Minibinder mutations against a Streptomyces RidA family protein

Target, a RidA family protein from Streptomyces: MERDAVNPVSWSVGMGFNQGEIVSGHSRTLYISGQTAMSKDGRPEHDGDMAAQLALSVDNVEAVLAEADMSLANLVRLNVYTTDVDLLFQHYGVLSGRLGAAGVAPTTTMLGVNRLAVPGQMVELEGTAVA

Starting binder: MSLAEKLLKFLEKQKFSELVKKIDVEELEKFEKEFEKLGDEEGKELAEAVKEFVEFIRAVVDIVKDGSEKSKSFLSFGNSVLDLLKGKIKRIIQ

Co-folded model of the target and the binder:
Amino acid sequence: MERDAVNPVSWSVGMGFNQGEIVSGHSRTLYISGQTAMSKDGRPEHDGDMAAQLALSVDNVEAVLAEADMSLANLVRLNVYTTDVDLLFQHYGVLSGRLGAAGVAPTTTMLGVNRLAVPGQMVELEGTAVA
Amino acid sequence: MSLAEKLLKFLEKQKFSELVKKIDVEELEKFEKEFEKLGDEEGKELAEAVKEFVEFIRAVVDIVKDGSEKSKSFLSFGNSVLDLLKGKIKRIIQ
Repeated sequence: MERDAVNPVSWSVGMGFNQGEIVSGHSRTLYISGQTAMSKDGRPEHDGDMAAQLALSVDNVEAVLAEADMSLANLVRLNVYTTDVDLLFQHYGVLSGRLGAAGVAPTTTMLGVNRLAVPGQMVELEGTAVA
Repeated sequence: MSLAEKLLKFLEKQKFSELVKKIDVEELEKFEKEFEKLGDEEGKELAEAVKEFVEFIRAVVDIVKDGSEKSKSFLSFGNSVLDLLKGKIKRIIQ
């Protein structure tokens, strides 16, 4: 499997994401449903706490990856949805630290939305991984 | 002290909000050039990391120039990017 970064501009690489990425010669693609701060029993957690919600959302992404014998290093695409972009930016180090430690720079979109499907959830992570 | 350790020490004295407002990127570009002169793979990786960060600073200057509350929150995001650079430097030199 080969992963080739595509950066007609390079300012985003310092931010932890590539402008584009070509993936070739991989055998498996994992599509990851949006992950929020839900417990294993399906209870929403950390109401009002963006940092804790983001941390648990990443944990839940990792749980899906682990079931597929993958890790954060396999991410090629990440979508970040939030009800409060400014608050997310204050706590973004939670996500960027985890991706940085894994040495991965997935192509990324970050958007503000009116609300997430589960009341009280403020951030949702959707990903795609390859192996 | 190695050149990479000098860069880390320089970066540890900075907040991203100060880099955007006051700091001349010339010092960072000097580090980039010095890493290129080393001529090895570690030097190339460090030079590229610095170049990418300088390009990020330049992009952010235009984004935040209006001084709004959105700019303030975006500068908080910039601190995360500065921490990523520090972490990347540490990993390269290990």

Every structure and outcome here is a computed prediction, and none has been checked by experiment.

1. Glu55Tyr and Phe77Arg alter helices 4 and 5 of the starting binder, which has no reliable docked position and so no assignable contacts. With these mutations, the binder is predicted to bind less avidly. The mutant's placement is also uncertain, leaving the loss unexplained. The start remains the running best.

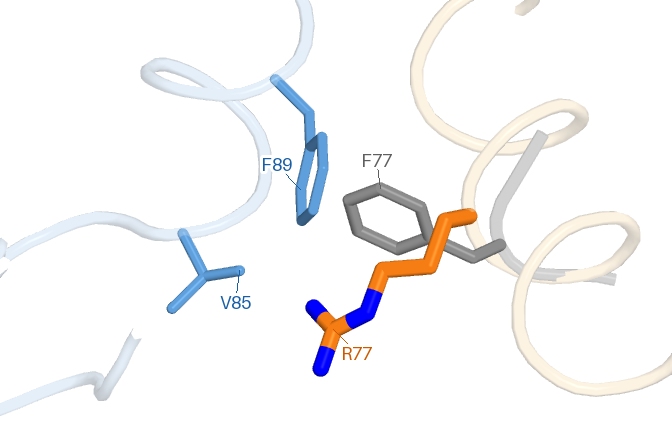
Phe77Arg, with the old binder overlaid on the new pose: old side chain gray, new one orange, and target Val85 and Phe89 blue. Each close-up shows one of several predicted models, with close polar atoms joined by dashes; the text goes by what most predictions agree on, which may be fewer bonds.

2. Arg91Lys exchanges basic residues on helix 5, where the arginine's partners are unknown. In the predictions, this mutant roughly matches the running best. It still docks ambiguously, and keeping the charge may be why little changes. Arg91 stays.

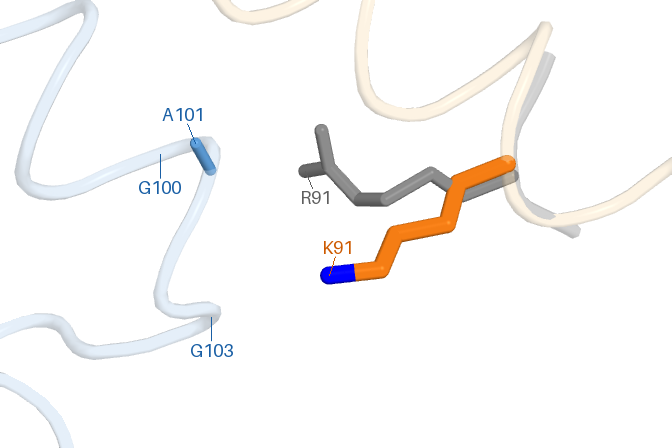
Arg91Lys with target Gly100, Ala101 and Gly103.

3. Glu55Arg reverses a charge and Ser73Gln lengthens a polar side chain, both at positions without defined contacts. With these in place, the binder is expected to bind worse. No dependable pose emerges to suggest why, and neither is kept.

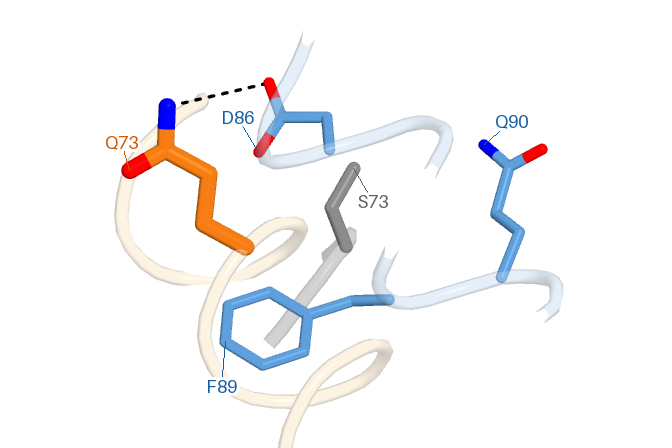
Ser73Gln with target Asp86, Phe89 and Gln90.

4. Phe74His and Ser80Asn put a more polar ring and an amide on helix 5, replacing residues whose partners are unresolved. The pair is a predicted loss for binding. The complex remains too uncertain to interpret, and the start stands.

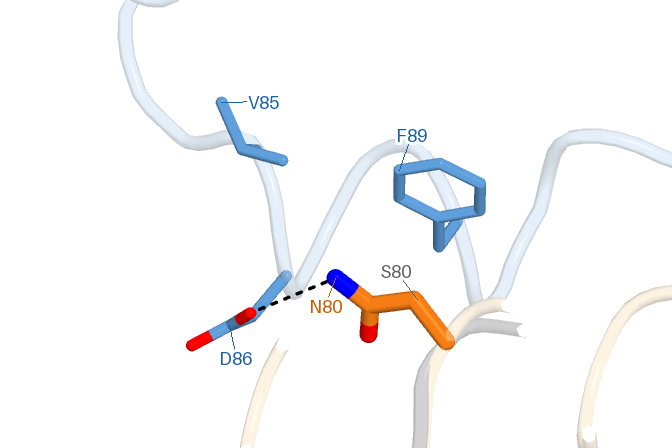
Ser80Asn, with the old binder overlaid on the new pose, beside target Val85, Asp86 and Phe89.

5. Glu52Val and Glu55His remove two acids from helix 4, neither with an established contact. In silico, they should lower affinity. Without a settled binding mode the cause is unclear, and both are discarded.

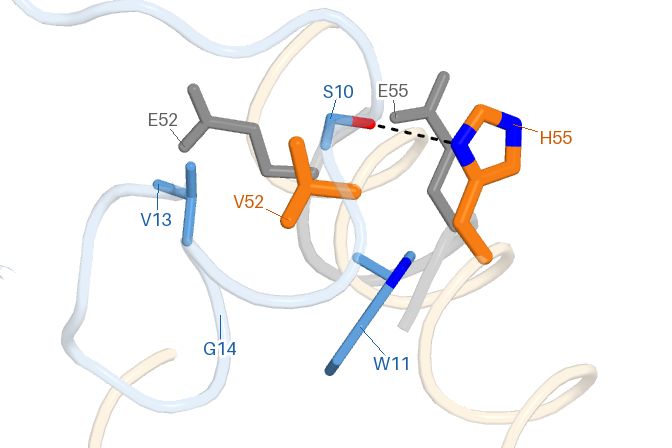
Glu52Val and Glu55His with target Ser10, Trp11, Val13 and Gly14.

6. Ser73Tyr adds a ring and Val81Asn makes a hydrophobic position polar, again with no known contacts beforehand. The variant is dropped, as it is predicted to bind worse. Its position on the target is too doubtful to supply a reason.

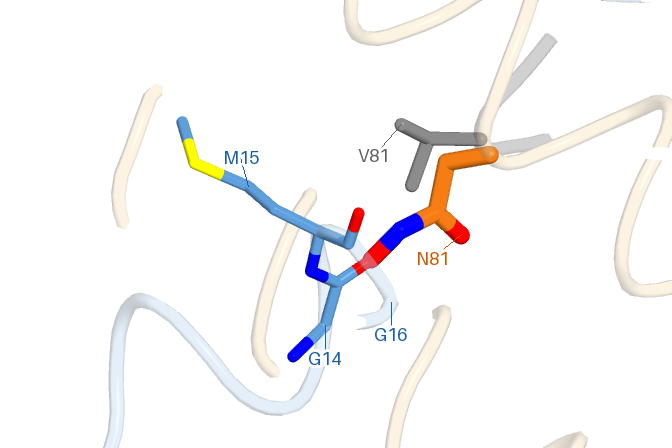
Val81Asn with target Gly14, Met15 and Gly16.

7. Glu52Asp shortens an acid and Phe56Met trades a ring for a flexible chain; neither original has defined partners. With these mutations, the binder is predicted to bind more avidly. A credible pose appears, with Asp52 against target Val13 and Met56 across target Gly14 and Met15. Methionine may mould to the backbone exposed at glycine, though either mutation could be responsible. This mutant becomes the running best.

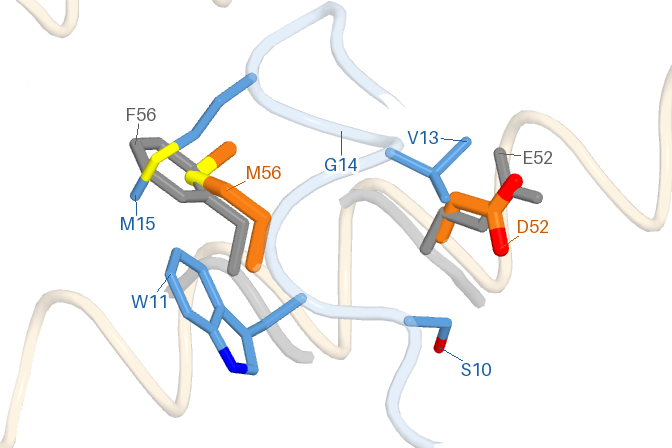
Glu52Asp and Phe56Met with target Ser10, Trp11, Val13, Gly14 and Met15.

8. Phe74Met and Arg91Phe replace a ring resting on target Met15 and Phe89, and an arginine hydrogen-bonded to the backbone of target Gly100. In the predictions, this set underperforms the running best. Met74 retains only target Phe89, and Phe91 finds no lasting partner. Those losses probably outweigh a new hydrogen bond from binder Ser80 to the backbone of target Gly93. Neither mutation is kept.

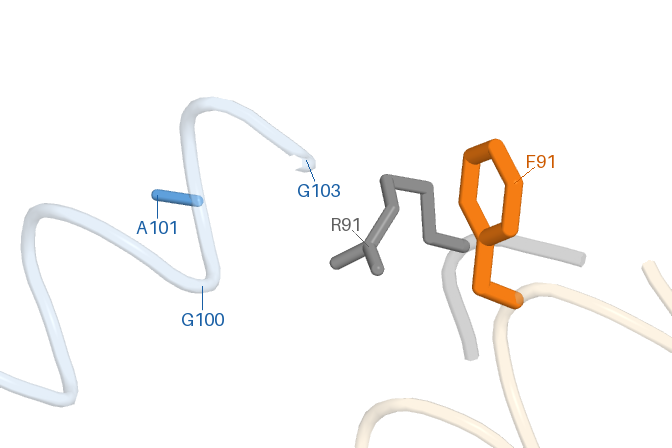
Arg91Phe with target Gly100, Ala101 and Gly103.

9. Glu55Ala and Ala59Leu change an acid hydrogen-bonded to target Ser10 and an alanine touching target Trp11. With both in place, modelled binding is worse. The pose becomes unreliable. Alanine cannot make the side-chain hydrogen bond and branched leucine may fit awkwardly, but their effects are inseparable. The running best stands.

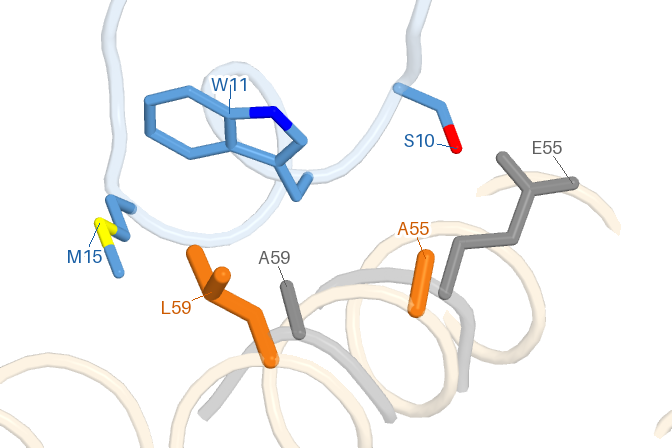
Glu55Ala and Ala59Leu with target Ser10, Trp11 and Met15.

10. Val81Gly removes a helix 5 side chain that lies against target Met15. It is a predicted gain for binding. Gly81 only grazes target Gly14, but binder Phe77 now reaches target Met110, and binder Leu84 meets target Met15. Although glycine usually destabilizes helices, the space it frees may let its neighbours seat more closely. Gly81 joins the running best.

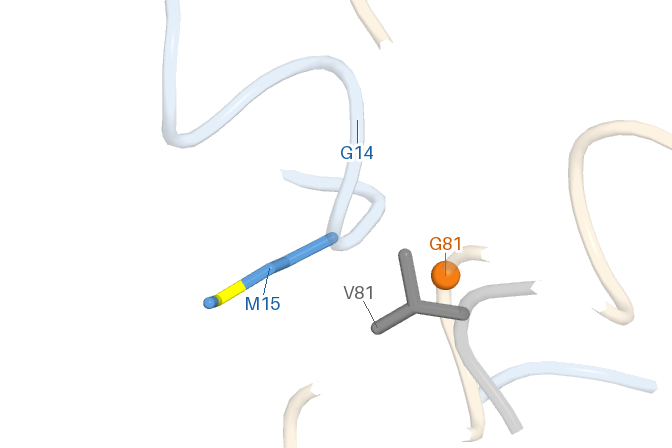
Val81Gly with target Gly14 and Met15.

11. Met56Phe and Ser73Glu replace the methionine over target Gly14 and Met15, and a serine that touches and hydrogen-bonds to target Asp86. In silico, they should lower affinity. Phe56 keeps the same partners, but Glu73 loses the hydrogen bond and brings negative charge beside target Asp86, while binder Phe74 leaves target Met15. Repulsion plausibly contributes, though it is not isolated. Both are discarded.

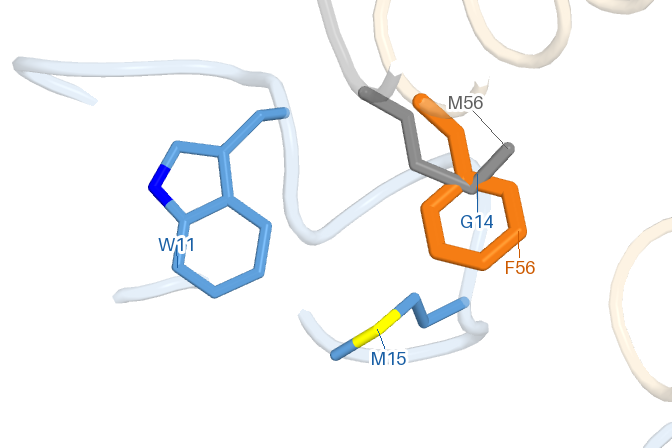
Met56Phe with target Trp11, Gly14 and Met15.

12. Ser73Thr and Ser80Glu change helix 5 serines, the first hydrogen-bonded to target Asp86 and the second touching target Tyr92. The variant is dropped, with far worse predicted binding. No trustworthy pose remains. Branching at 73 or a long, charged chain at 80 may be hard to accommodate where serine sits close to the target.

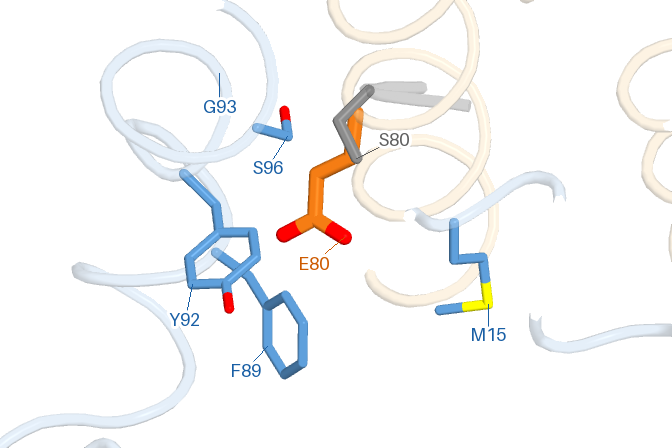
Ser80Glu with target Met15, Phe89, Tyr92, Gly93 and Ser96.

13. Glu55Leu and Phe77Thr replace an acid now just brushing target Ser10 and Trp11, and a ring nestled among target Met15, Phe89, Tyr92 and Met110. With these mutations, the binder is expected to bind far less avidly. Leu55 skims target Ser10, Thr77 reaches only target Phe89, and binder Ser76 loses that ring. Threonine probably underfills the hydrophobic patch, although Leu55 may share the blame. Neither is kept.

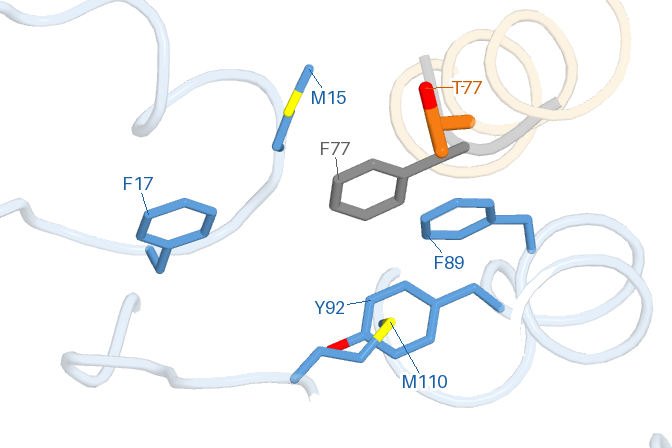
Phe77Thr with target Met15, Phe17, Phe89, Tyr92 and Met110.

14. Met56Phe and Ser73Val alter the residue covering target Gly14 and Met15, and the hydrogen-bond partner of target Asp86. In the predictions, this set falls far below the running best. Phe56 retains only target Met15, while Val73 touches target Asp86 and Phe89 without the hydrogen bond. Binder Ala59 loses target Trp11, and binder Phe74 loses target Met15 and Phe89, suggesting that both helices sit less snugly. The running best stands.

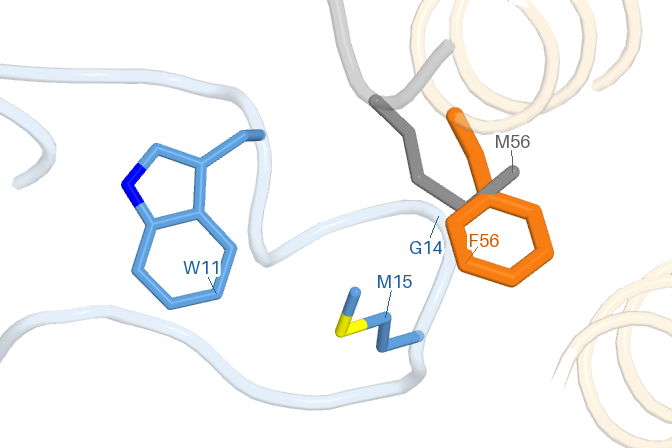
Met56Phe with target Trp11, Gly14 and Met15.

15. Ile63Arg and Leu84Lys replace a helix 4 isoleucine without persistent target contact and a helix 5 leucine against target Met15, Gly16 and Ser96. With these in place, computed binding is far worse. Docking becomes ambiguous. Burying lysine may be costly, or arginine may disturb the binder's own packing. Both are discarded.

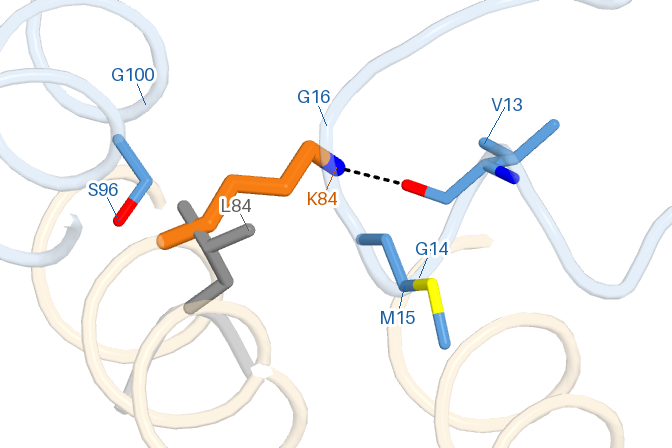
Leu84Lys with target Val13, Gly14, Met15, Gly16, Ser96 and Gly100.

16. Ala59Leu and Phe77Lys change the alanine beside target Trp11 and the ring among target Met15, Phe89, Tyr92 and Met110. The pair is a large predicted loss for binding. The mutant cannot be placed reliably. A charge probably suits that nonpolar patch poorly, though Leu59 may also contribute. Neither is kept.

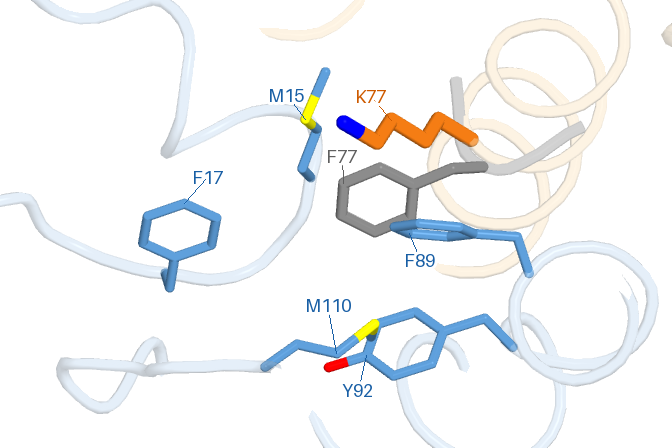
Phe77Lys with target Met15, Phe17, Phe89, Tyr92 and Met110.

17. Ala59Tyr and Phe74Trp enlarge the alanine beside target Trp11 and the ring on target Met15 and Phe89. In silico, they should raise affinity. Tyr59 stays on target Trp11, and Trp74 spans target Trp11, Met15 and Phe89. Binder Glu55 and Met56 also settle against that tryptophan, while binder Asp52 hydrogen-bonds to target Ser10. Fuller enclosure of target Trp11 may explain the pair's gain. Both enter the running best.

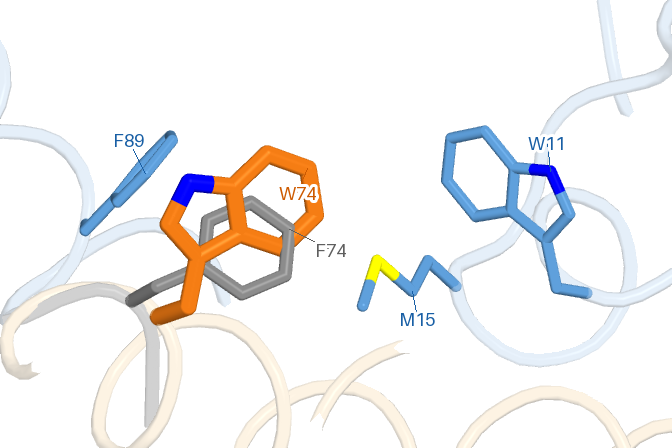
Phe74Trp with target Trp11, Met15 and Phe89.

18. Asp52Glu and Gly81Val restore starting residues, replacing an aspartate that hydrogen-bonds to target Ser10 and touches target Val13, and a glycine in faint contact with target Gly14. The variant is dropped, as predicted binding is far worse. Glu52 keeps only target Val13, with binder Glu55 taking over the hydrogen bond, and binder Val81 and Tyr59 meet target Met15. However, binder Trp74, Ser76 and Phe77 lose target Trp11, Phe89 and Met110, respectively. Valine may prop helix 5 away, consistent with mutant 10, though Glu52 could add to the loss.

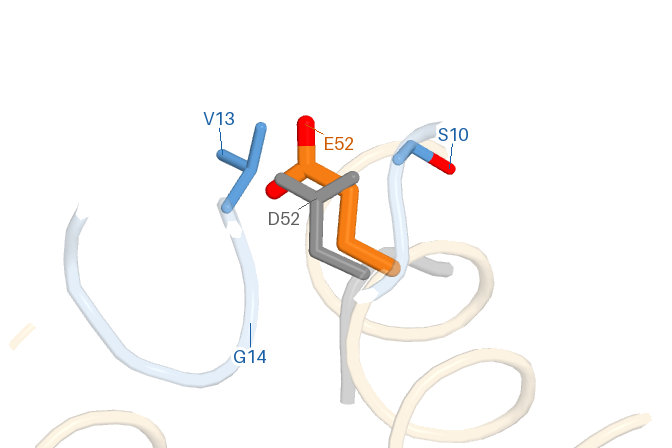
Asp52Glu with target Ser10, Val13 and Gly14.

The overall best is mutant 17, carrying Glu52Asp, Phe56Met, Ala59Tyr, Phe74Trp and Val81Gly. It has a confidently modelled interface and is predicted to bind far better than the start.

Final binder: MSLAEKLLKFLEKQKFSELVKKIDVEELEKFEKEFEKLGDEEGKELAEAVKDFVEMIRYVVDIVKDGSEKSKSWLSFGNSGLDLLKGKIKRIIQ

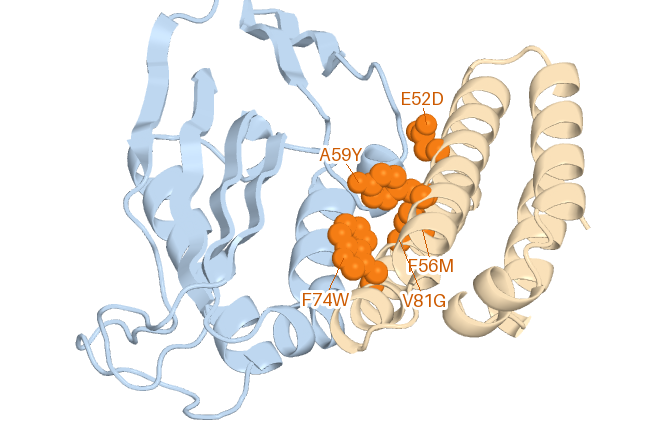
The final complex, with the target pale blue, the binder pale orange and side chains that differ from the start as orange spheres.

The predictions favor a binder whose helices 4 and 5 cover the target's hydrophobic surface with large nonpolar and aromatic side chains. Binder Phe77 lies among target Met15, Phe89, Tyr92 and Met110, while binder Met56, Tyr59 and Trp74 gather around target Trp11, joined by binder Glu55. Hydrogen bonds flank this core, from binder Asp52 to target Ser10, binder Ser73 to target Asp86, and binder Arg91 to the backbone of target Gly100.

They also favor small residues along binder helix 5: Ser76 against target Phe89 and Gln90, Ser80 against target Tyr92, and Gly81, the only gain traced to a single mutation. They disfavor valine at 81 and, on evidence from paired mutations only, a small or charged residue at 77, anything tried in place of serine at 73, phenylalanine at 56, leucine at 59, and charges at 63, 80 or 84.